# Nanobody substitutions at a helical face of FliG

A leucine on a target helix lay at the centre of the site, surrounded by side chains from the nanobody's framework and all three CDRs. The target was a flagellar motor switch protein FliG C-terminal domain-containing protein from a Syntrophobacteraceae bacterium. All structures were computed, and binding changes reflect how a prediction rated each interface, not a measurement.

Target sequence: MQNEDDPNTQSETQSPASKVREVEKLASRLLEMSVNEKIKLAMLGDAEARRLLVRDSNRLVQMAILENPRLTDNEIISMANSRSTPEEMLRAIAGNRYWCRTYAVRLALVKNPKTPPSLALRMVGGLVSSDLKLLSNSKSISPAVAHQAKKLAFKNK

Starting nanobody: QVQLVESGGGLVQAGDSLRLSCAASGLTGGNYVMGWFRQAPGREREFVASIDWVTGTTYGTDSVKGRFAISRDNAKNTMYLQMNSLKPEDTAVYYCAALGYTRPGRVRLYWGQGTQVTVSS

Computed backbone of the complex, before any changes:
Amino acid sequence: MQNEDDPNTQSETQSPASKVREVEKLASRLLEMSVNEKIKLAMLGDAEARRLLVRDSNRLVQMAILENPRLTDNEIISMANSRSTPEEMLRAIAGNRYWCRTYAVRLALVKNPKTPPSLALRMVGGLVSSDLKLLSNSKSISPAVAHQAKKLAFKNK
Amino acid sequence: QVQLVESGGGLVQAGDSLRLSCAASGLTGGNYVMGWFRQAPGREREFVASIDWVTGTTYGTDSVKGRFAISRDNAKNTMYLQMNSLKPEDTAVYYCAALGYTRPGRVRLYWGQGTQVTVSS
Repeated sequence: MQNEDDPNTQSETQSPASKVREVEKLASRLLEMSVNEKIKLAMLGDAEARRLLVRDSNRLVQMAILENPRLTDNEIISMANSRSTPEEMLRAIAGNRYWCRTYAVRLALVKNPKTPPSLALRMVGGLVSSDLKLLSNSKSISPAVAHQAKKLAFKNK
Repeated sequence: QVQLVESGGGLVQAGDSLRLSCAASGLTGGNYVMGWFRQAPGREREFVASIDWVTGTTYGTDSVKGRFAISRDNAKNTMYLQMNSLKPEDTAVYYCAALGYTRPGRVRLYWGQGTQVTVSS
């Protein structure tokens, strides 16, 4: 109802409300930015900017995130795990040999129901038996991927 | 090495049509996005339209909706911009842009040299 926790406190202590307000301010600025400015921010900005821009409707902006030299493995893993990541972005990550060197990235892509099944099928063969067994029983991924995971999980001598 | 070569610009009258082309080479894997930008004298470069090369999905800025159409020919690796009902305000240098992979697999932003479009009243 009434907001009594105004972030203009006299203390130096950082508050959760102050962080939320900074994120909301950045999101509002993005609505006003040109595509050119968003591409520059994607390529040069920080992790907070990249997290917001991954959902931009313009594919040039989404793709520009992957050019940023400060992009971390953890950010890629987070994007690959998220149901909010656009399919087009998942496809771009899956086609990048550097990011897909990381097991966690390959597993995240295969587990994500938005990953195109043809791409998930190419990666499922590189997963360890324990993950294959979990995937074989998953109802959130395509039946073709789950079936292949089952086949691979029980391939023994 | 990536090359983007624009063509099709020129001098036309208000109400005329032009078709711009951008021939691309050096991009690999098909998983890239191409687009058109324009820059009028004394103004900042602005986005016009983009196309996802895999899906054919397009996105265009409001100021040209209904008048400009972006398309592609995969066999020729060429992007097009069909510009109809041209206005003097459309006068600009039009640039082709691409974001995609090259060997050895880096995502990079590439620009063409531009083609001039001049619309007289």

Residues were numbered sequentially along each chain, making the central target leucine Leu60. Each mutant was compared with the parent sequence, the best design at that point.

## The Leu60 patch and its borders

With V33D and V107T, predicted affinity fell sharply. Binder Val33 had rested against target Arg59 and Leu60, and binder Val107 against target Met63 and Leu66, but the mutant could not be placed reliably. Both substitutions brought polar groups to largely nonpolar contacts, so either could have been responsible.

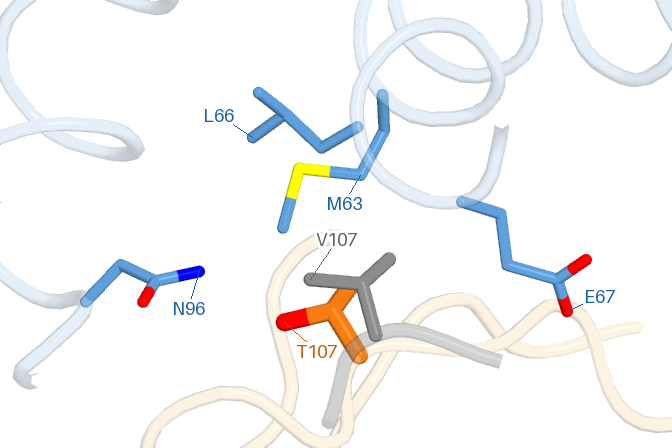
V107T overlaid on the parent pose near target Met63, Leu66 and Glu67, with the old side chain gray, the new one orange and target residues blue. Dashes in these pictures mark polar contacts in a single prediction; the text follows the consensus of the predictions, so the two can differ.

The G35F and R108H mutant came out far behind in the prediction. Binder Gly35 had only grazed target Leu60, while binder Arg108 had formed a salt bridge with target Glu67. No dependable complex emerged. The phenyl ring may have lacked room, and a shorter, mostly neutral histidine would be a poor replacement in an ion pair.

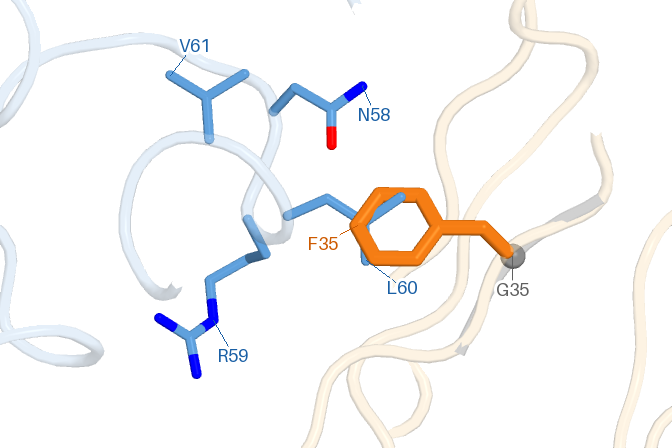
G35F overlaid on the parent pose near target Asn58, Arg59 and Leu60.

Computed binding dropped steeply with S50R and Y101E. Binder Ser50 had hydrogen-bonded to target Asn58 and touched Leu60, and binder Tyr101 had bonded to the backbone of target Ala92 and touched Asn96. The mutant's orientation was uncertain. Repulsion between the new arginine and target Arg59 was one possible cause, although the glutamate's effect could not be separated.

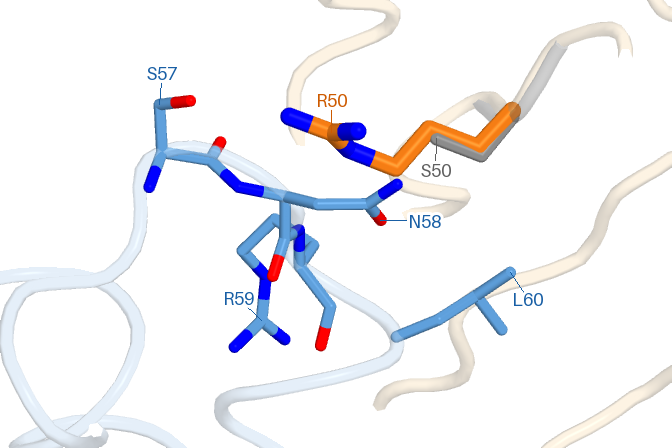
S50R overlaid on the parent pose near target Asn58, Arg59 and Leu60.

L99F and L109K made the modelled interface deteriorate severely. In CDR3, Leu99 had nestled against target Leu60, Met63 and Ala64, while binder Leu109 had covered target Met43 and bonded through its backbone to Glu67. Extra bulk at the first position or charge at the second might explain why no credible arrangement remained.

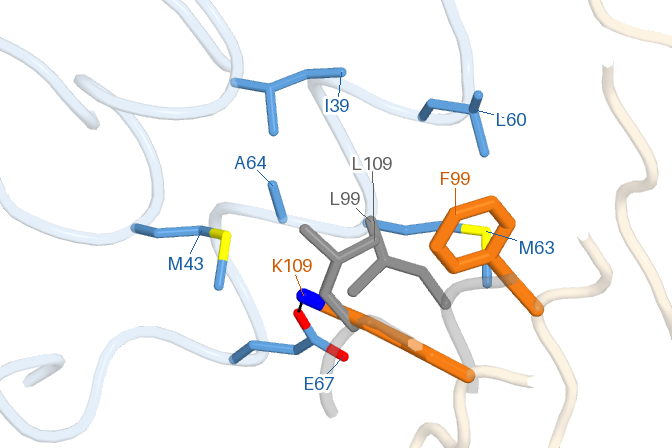
L99F and L109K with target Met43, Leu60, Met63 and Glu67.

## The polar rim

The mutant carrying D52R and P104S was much less likely to bind, by the model. Binder Asp52 had formed salt bridges with target Arg59 and Arg91, whereas binder Pro104 had scarcely reached target Arg97. Charge reversal between the arginines seemed the likelier reason for the unresolved binding mode, but it was not tested alone.

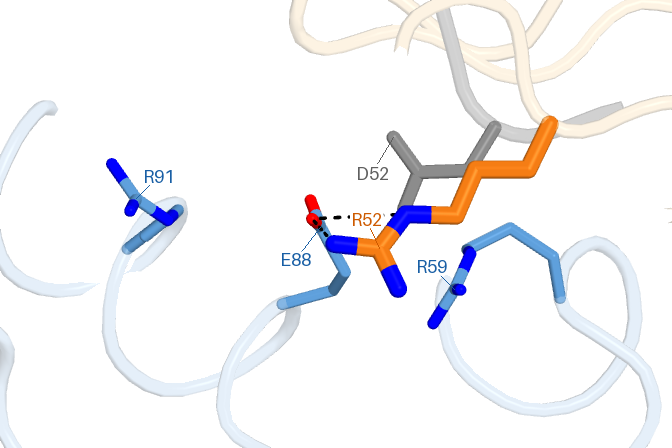
D52R with target Arg59, Glu88 and Arg91.

Pairing Y101W with L109R greatly lowered predicted affinity, and the nanobody's position became unclear. Tryptophan may not have preserved the bond from binder Tyr101 to the backbone of target Ala92. Arginine, like lysine before it, put a charge where binder Leu109 had met the nonpolar target Met43.

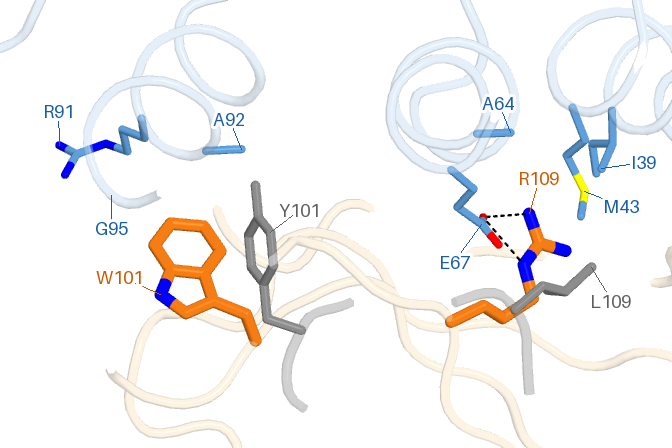
Y101W and L109R with target Met43, Glu67, Ala92 and Gly95.

Y59R alone sent computed binding far down, leaving no trustworthy placement. The binder's Tyr59 had lain against target Ser57 and Asn58. The result suggested that this edge suited a flat ring, or disfavored a positive charge near the target's own Arg59.

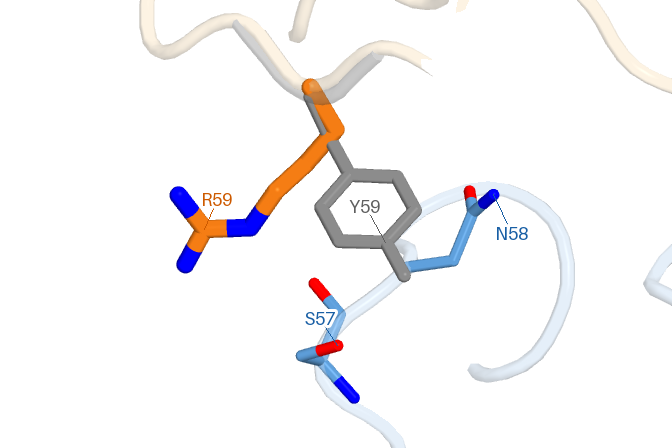
Y59R overlaid on the parent pose beside target Ser57 and Asn58.

With V54R and P104R, predicted affinity rose. Binder Val54 had simply touched target Arg91; Arg54 kept that contact, despite the like charge, and added salt bridges to target Glu87 and Glu88. Binder Arg104, like the proline, only brushed target Arg97. Target Glu67 gained a contact with binder Val107 and lost its bond to the Leu109 backbone. The new ion pairs were the most plausible explanation, though they were not isolated. Both substitutions entered the parent sequence.

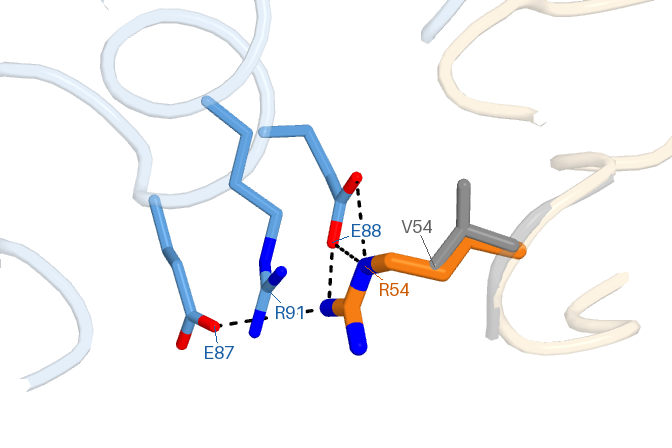
V54R with target Glu87, Glu88 and Arg91.

## The helices bearing target Met63 and Glu88

The L99W mutant finished far behind its new parent in the prediction. Binder Leu99 had fitted against target Leu60, Met63 and Ala64, and with tryptophan no reliable complex formed. The indole was probably too large for that space.

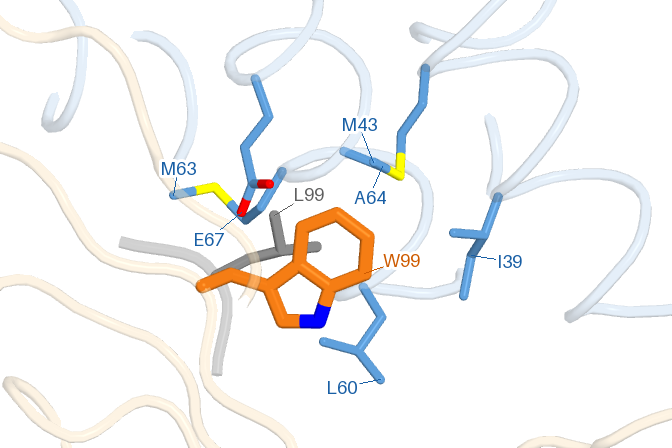
L99W with target Leu60, Met63 and Ala64.

Computed binding went down with N31P and R54G. Binder Asn31 had lightly touched target Met63, Glu88, Arg91 and Ala92, whereas proline made no consistent contact. Binder Gly54 bonded through its backbone to target Glu88, but the salt bridges were gone, a likely contributor to the decline. Binder Tyr32 gained contacts with target Met63, Arg91 and Ala92, while Val107 and Leu109 parted from target Glu67 and Met43, respectively.

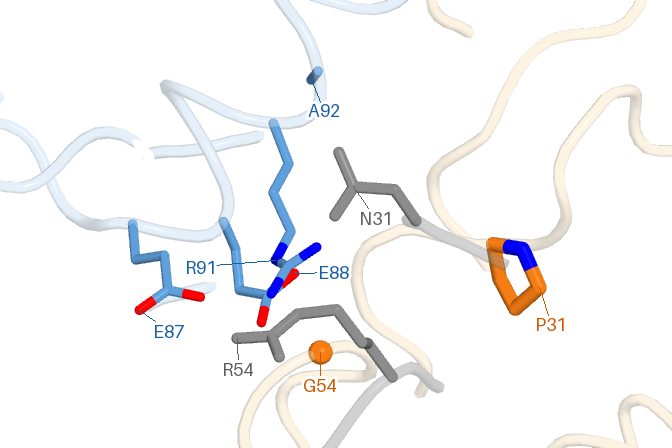
R54G and N31P with target Glu87, Glu88, Arg91 and Ala92.

L99V with R108L caused a large deterioration of the modelled interface, and the mutant had no well-defined position. Valine may have fitted target Leu60, Met63 and Ala64 less well than leucine. Binder Arg108, which in this parent simply leaned on target Glu67, also lost its complementary charge.

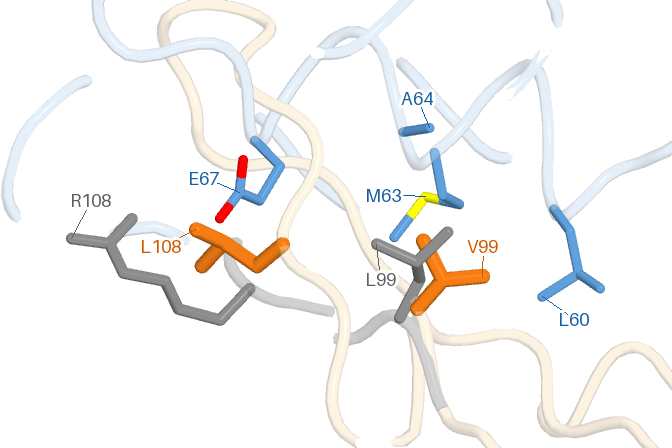
L99V and R108L overlaid on the parent pose near target Leu60, Met63, Ala64 and Glu67.

V33Y left the nanobody far less likely to bind, by the model. The compact binder Val33 had sat against target Arg59 and Leu60, and the mutant could not be docked convincingly. With the earlier aspartate mutant, this suggested a preference for a small nonpolar side chain.

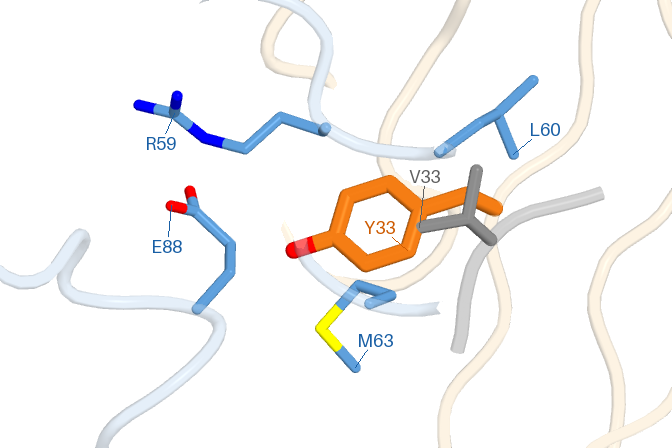
V33Y with target Arg59, Leu60 and Met63.

## The CDR3 and CDR2 contact surfaces

The Y101Q mutant came out ahead in the prediction. In this parent, binder Tyr101 had rested on target Gly95 without its original hydrogen bond. Glutamine contacted target Ala92 and restored the bond to its backbone, perhaps because a flexible amide reached it more easily. Binder Asn31 also bonded to the backbone of target Glu88, the backbone of binder Arg45 bonded to target Asn36, and binder Arg108 regained its salt bridge with target Glu67. Y101Q was carried forward.

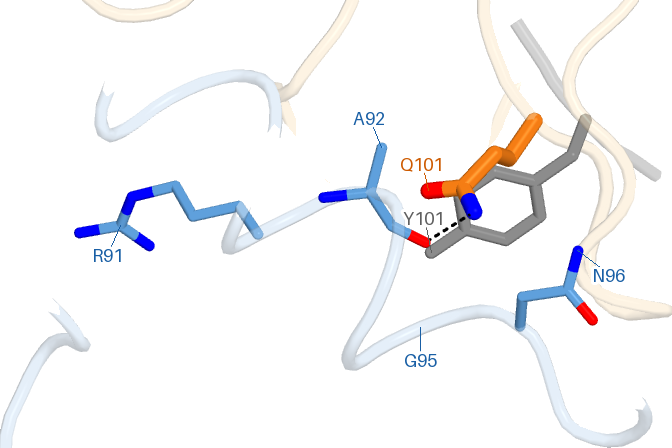
Y101Q with target Arg91, Ala92 and Gly95.

Predicted affinity was essentially unchanged by R104F. Binder Arg104 had hardly touched target Arg97, and phenylalanine only skimmed Gly95, Asn96 and Arg97, consistent with a peripheral side chain. The salt bridge from binder Arg108 to target Glu67 disappeared without an evident net cost. The parent sequence was retained.

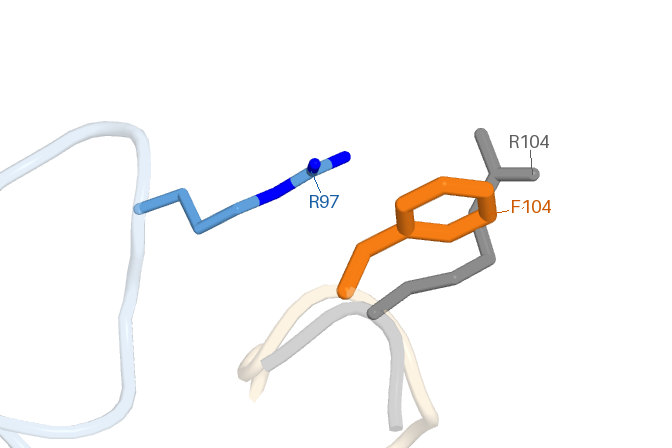
R104F beside target Arg97.

The combination of L99A and R108L lowered computed binding. Binder Ala99 still reached target Met63 but no longer Leu60 or Ala64, and binder Leu108 touched target Glu67 without an ion pair. Framework Phe37 and Phe47 gained contacts with target Asn36 and Asn58, respectively. Binder Leu109 traded target Met43 for a backbone bond to Glu67, and binder Asn31 lost its bond to target Glu88. Thinner central packing may have contributed, but the contacts did not explain why this decline was milder than that of the valine pair in an earlier parent.

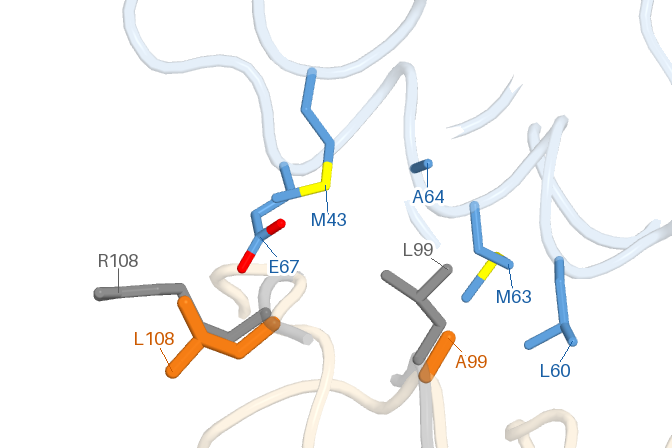
L99A and R108L with target Leu60, Met63, Ala64 and Glu67.

With S50H and R106W, the modelled interface improved. Binder Ser50 had by then contacted only target Leu60; histidine lay against both Arg59 and Leu60 and hydrogen-bonded to the Arg59 backbone. Binder Arg106 had just reached target Asn96, whereas tryptophan spread across Asn96, Tyr98 and Trp99. Either the hydrogen bond or the aromatic packing could have driven the gain. Binder Asp52 and Tyr59 lost contact with target Arg59 and Asn58, respectively, and binder Arg108 lost its salt bridge. Both substitutions were kept.

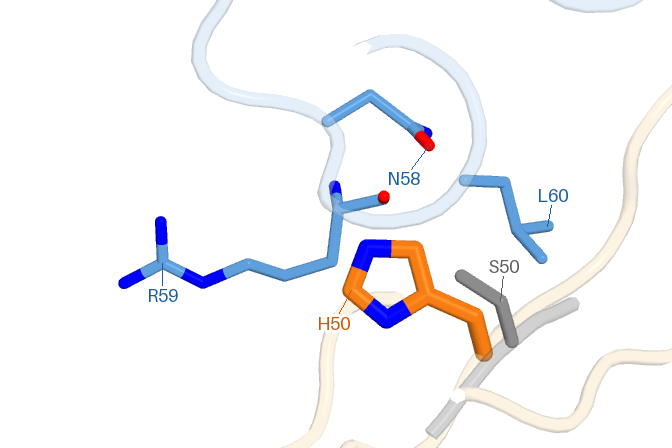
S50H with target Asn58, Arg59 and Leu60.

D52N together with L99M produced a steep fall in predicted affinity. Binder Asp52 had by now lost its salt bridges and sat near the like-charged target Glu88, so the contacts gave no clear reason for asparagine to be harmful. Methionine may have matched target Leu60, Met63 and Ala64 less well than leucine, but the mutant yielded no reliable structure and the cause stayed unresolved.

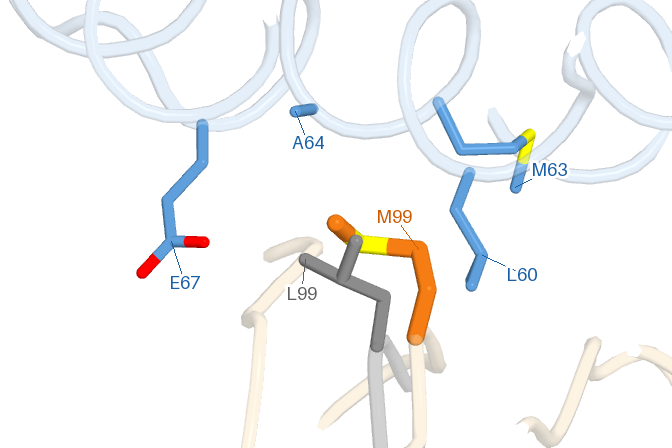
L99M with target Leu60, Met63 and Ala64.

## The whole interface

The best design carried S50H, V54R, Y101Q, P104R and R106W. It came out far ahead of the starting nanobody in the prediction, with a confidently modelled interface.

Final nanobody: QVQLVESGGGLVQAGDSLRLSCAASGLTGGNYVMGWFRQAPGREREFVAHIDWRTGTTYGTDSVKGRFAISRDNAKNTMYLQMNSLKPEDTAVYYCAALGQTRRGWVRLYWGQGTQVTVSS

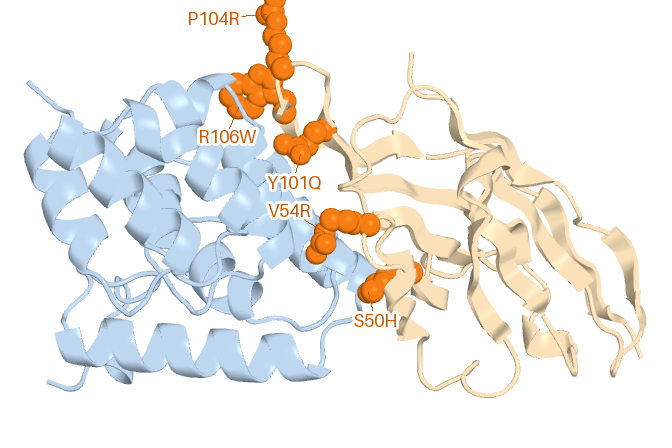
The final complex, with the target pale blue, the binder pale orange and side chains that differ from the start as orange spheres.

The predictions favored a closely fitted nonpolar centre, with binder Val33, Phe37, Phe47 and Leu99 around target Leu60, flanked by binder Val107 on target Met63 and Leu66 and binder Leu109 on target Met43. Around it, they favored a positive side chain at binder position 54 facing target Glu87 and Glu88, hydrogen-bonding side chains at 50 and 101 that reached the target backbone, and an aromatic at 106 against target Tyr98 and Trp99. Of these gains, only Gln101 was tested alone, and the side chain at binder position 104 appeared to matter little.

The clearest changes to avoid in the binder were large aromatics at 33 or 99 and arginine in place of Tyr59. Paired substitutions also argued, less directly, against other replacements of Leu99, changes to Asp52 or Arg108, bulk at 35 and positive charge at 109.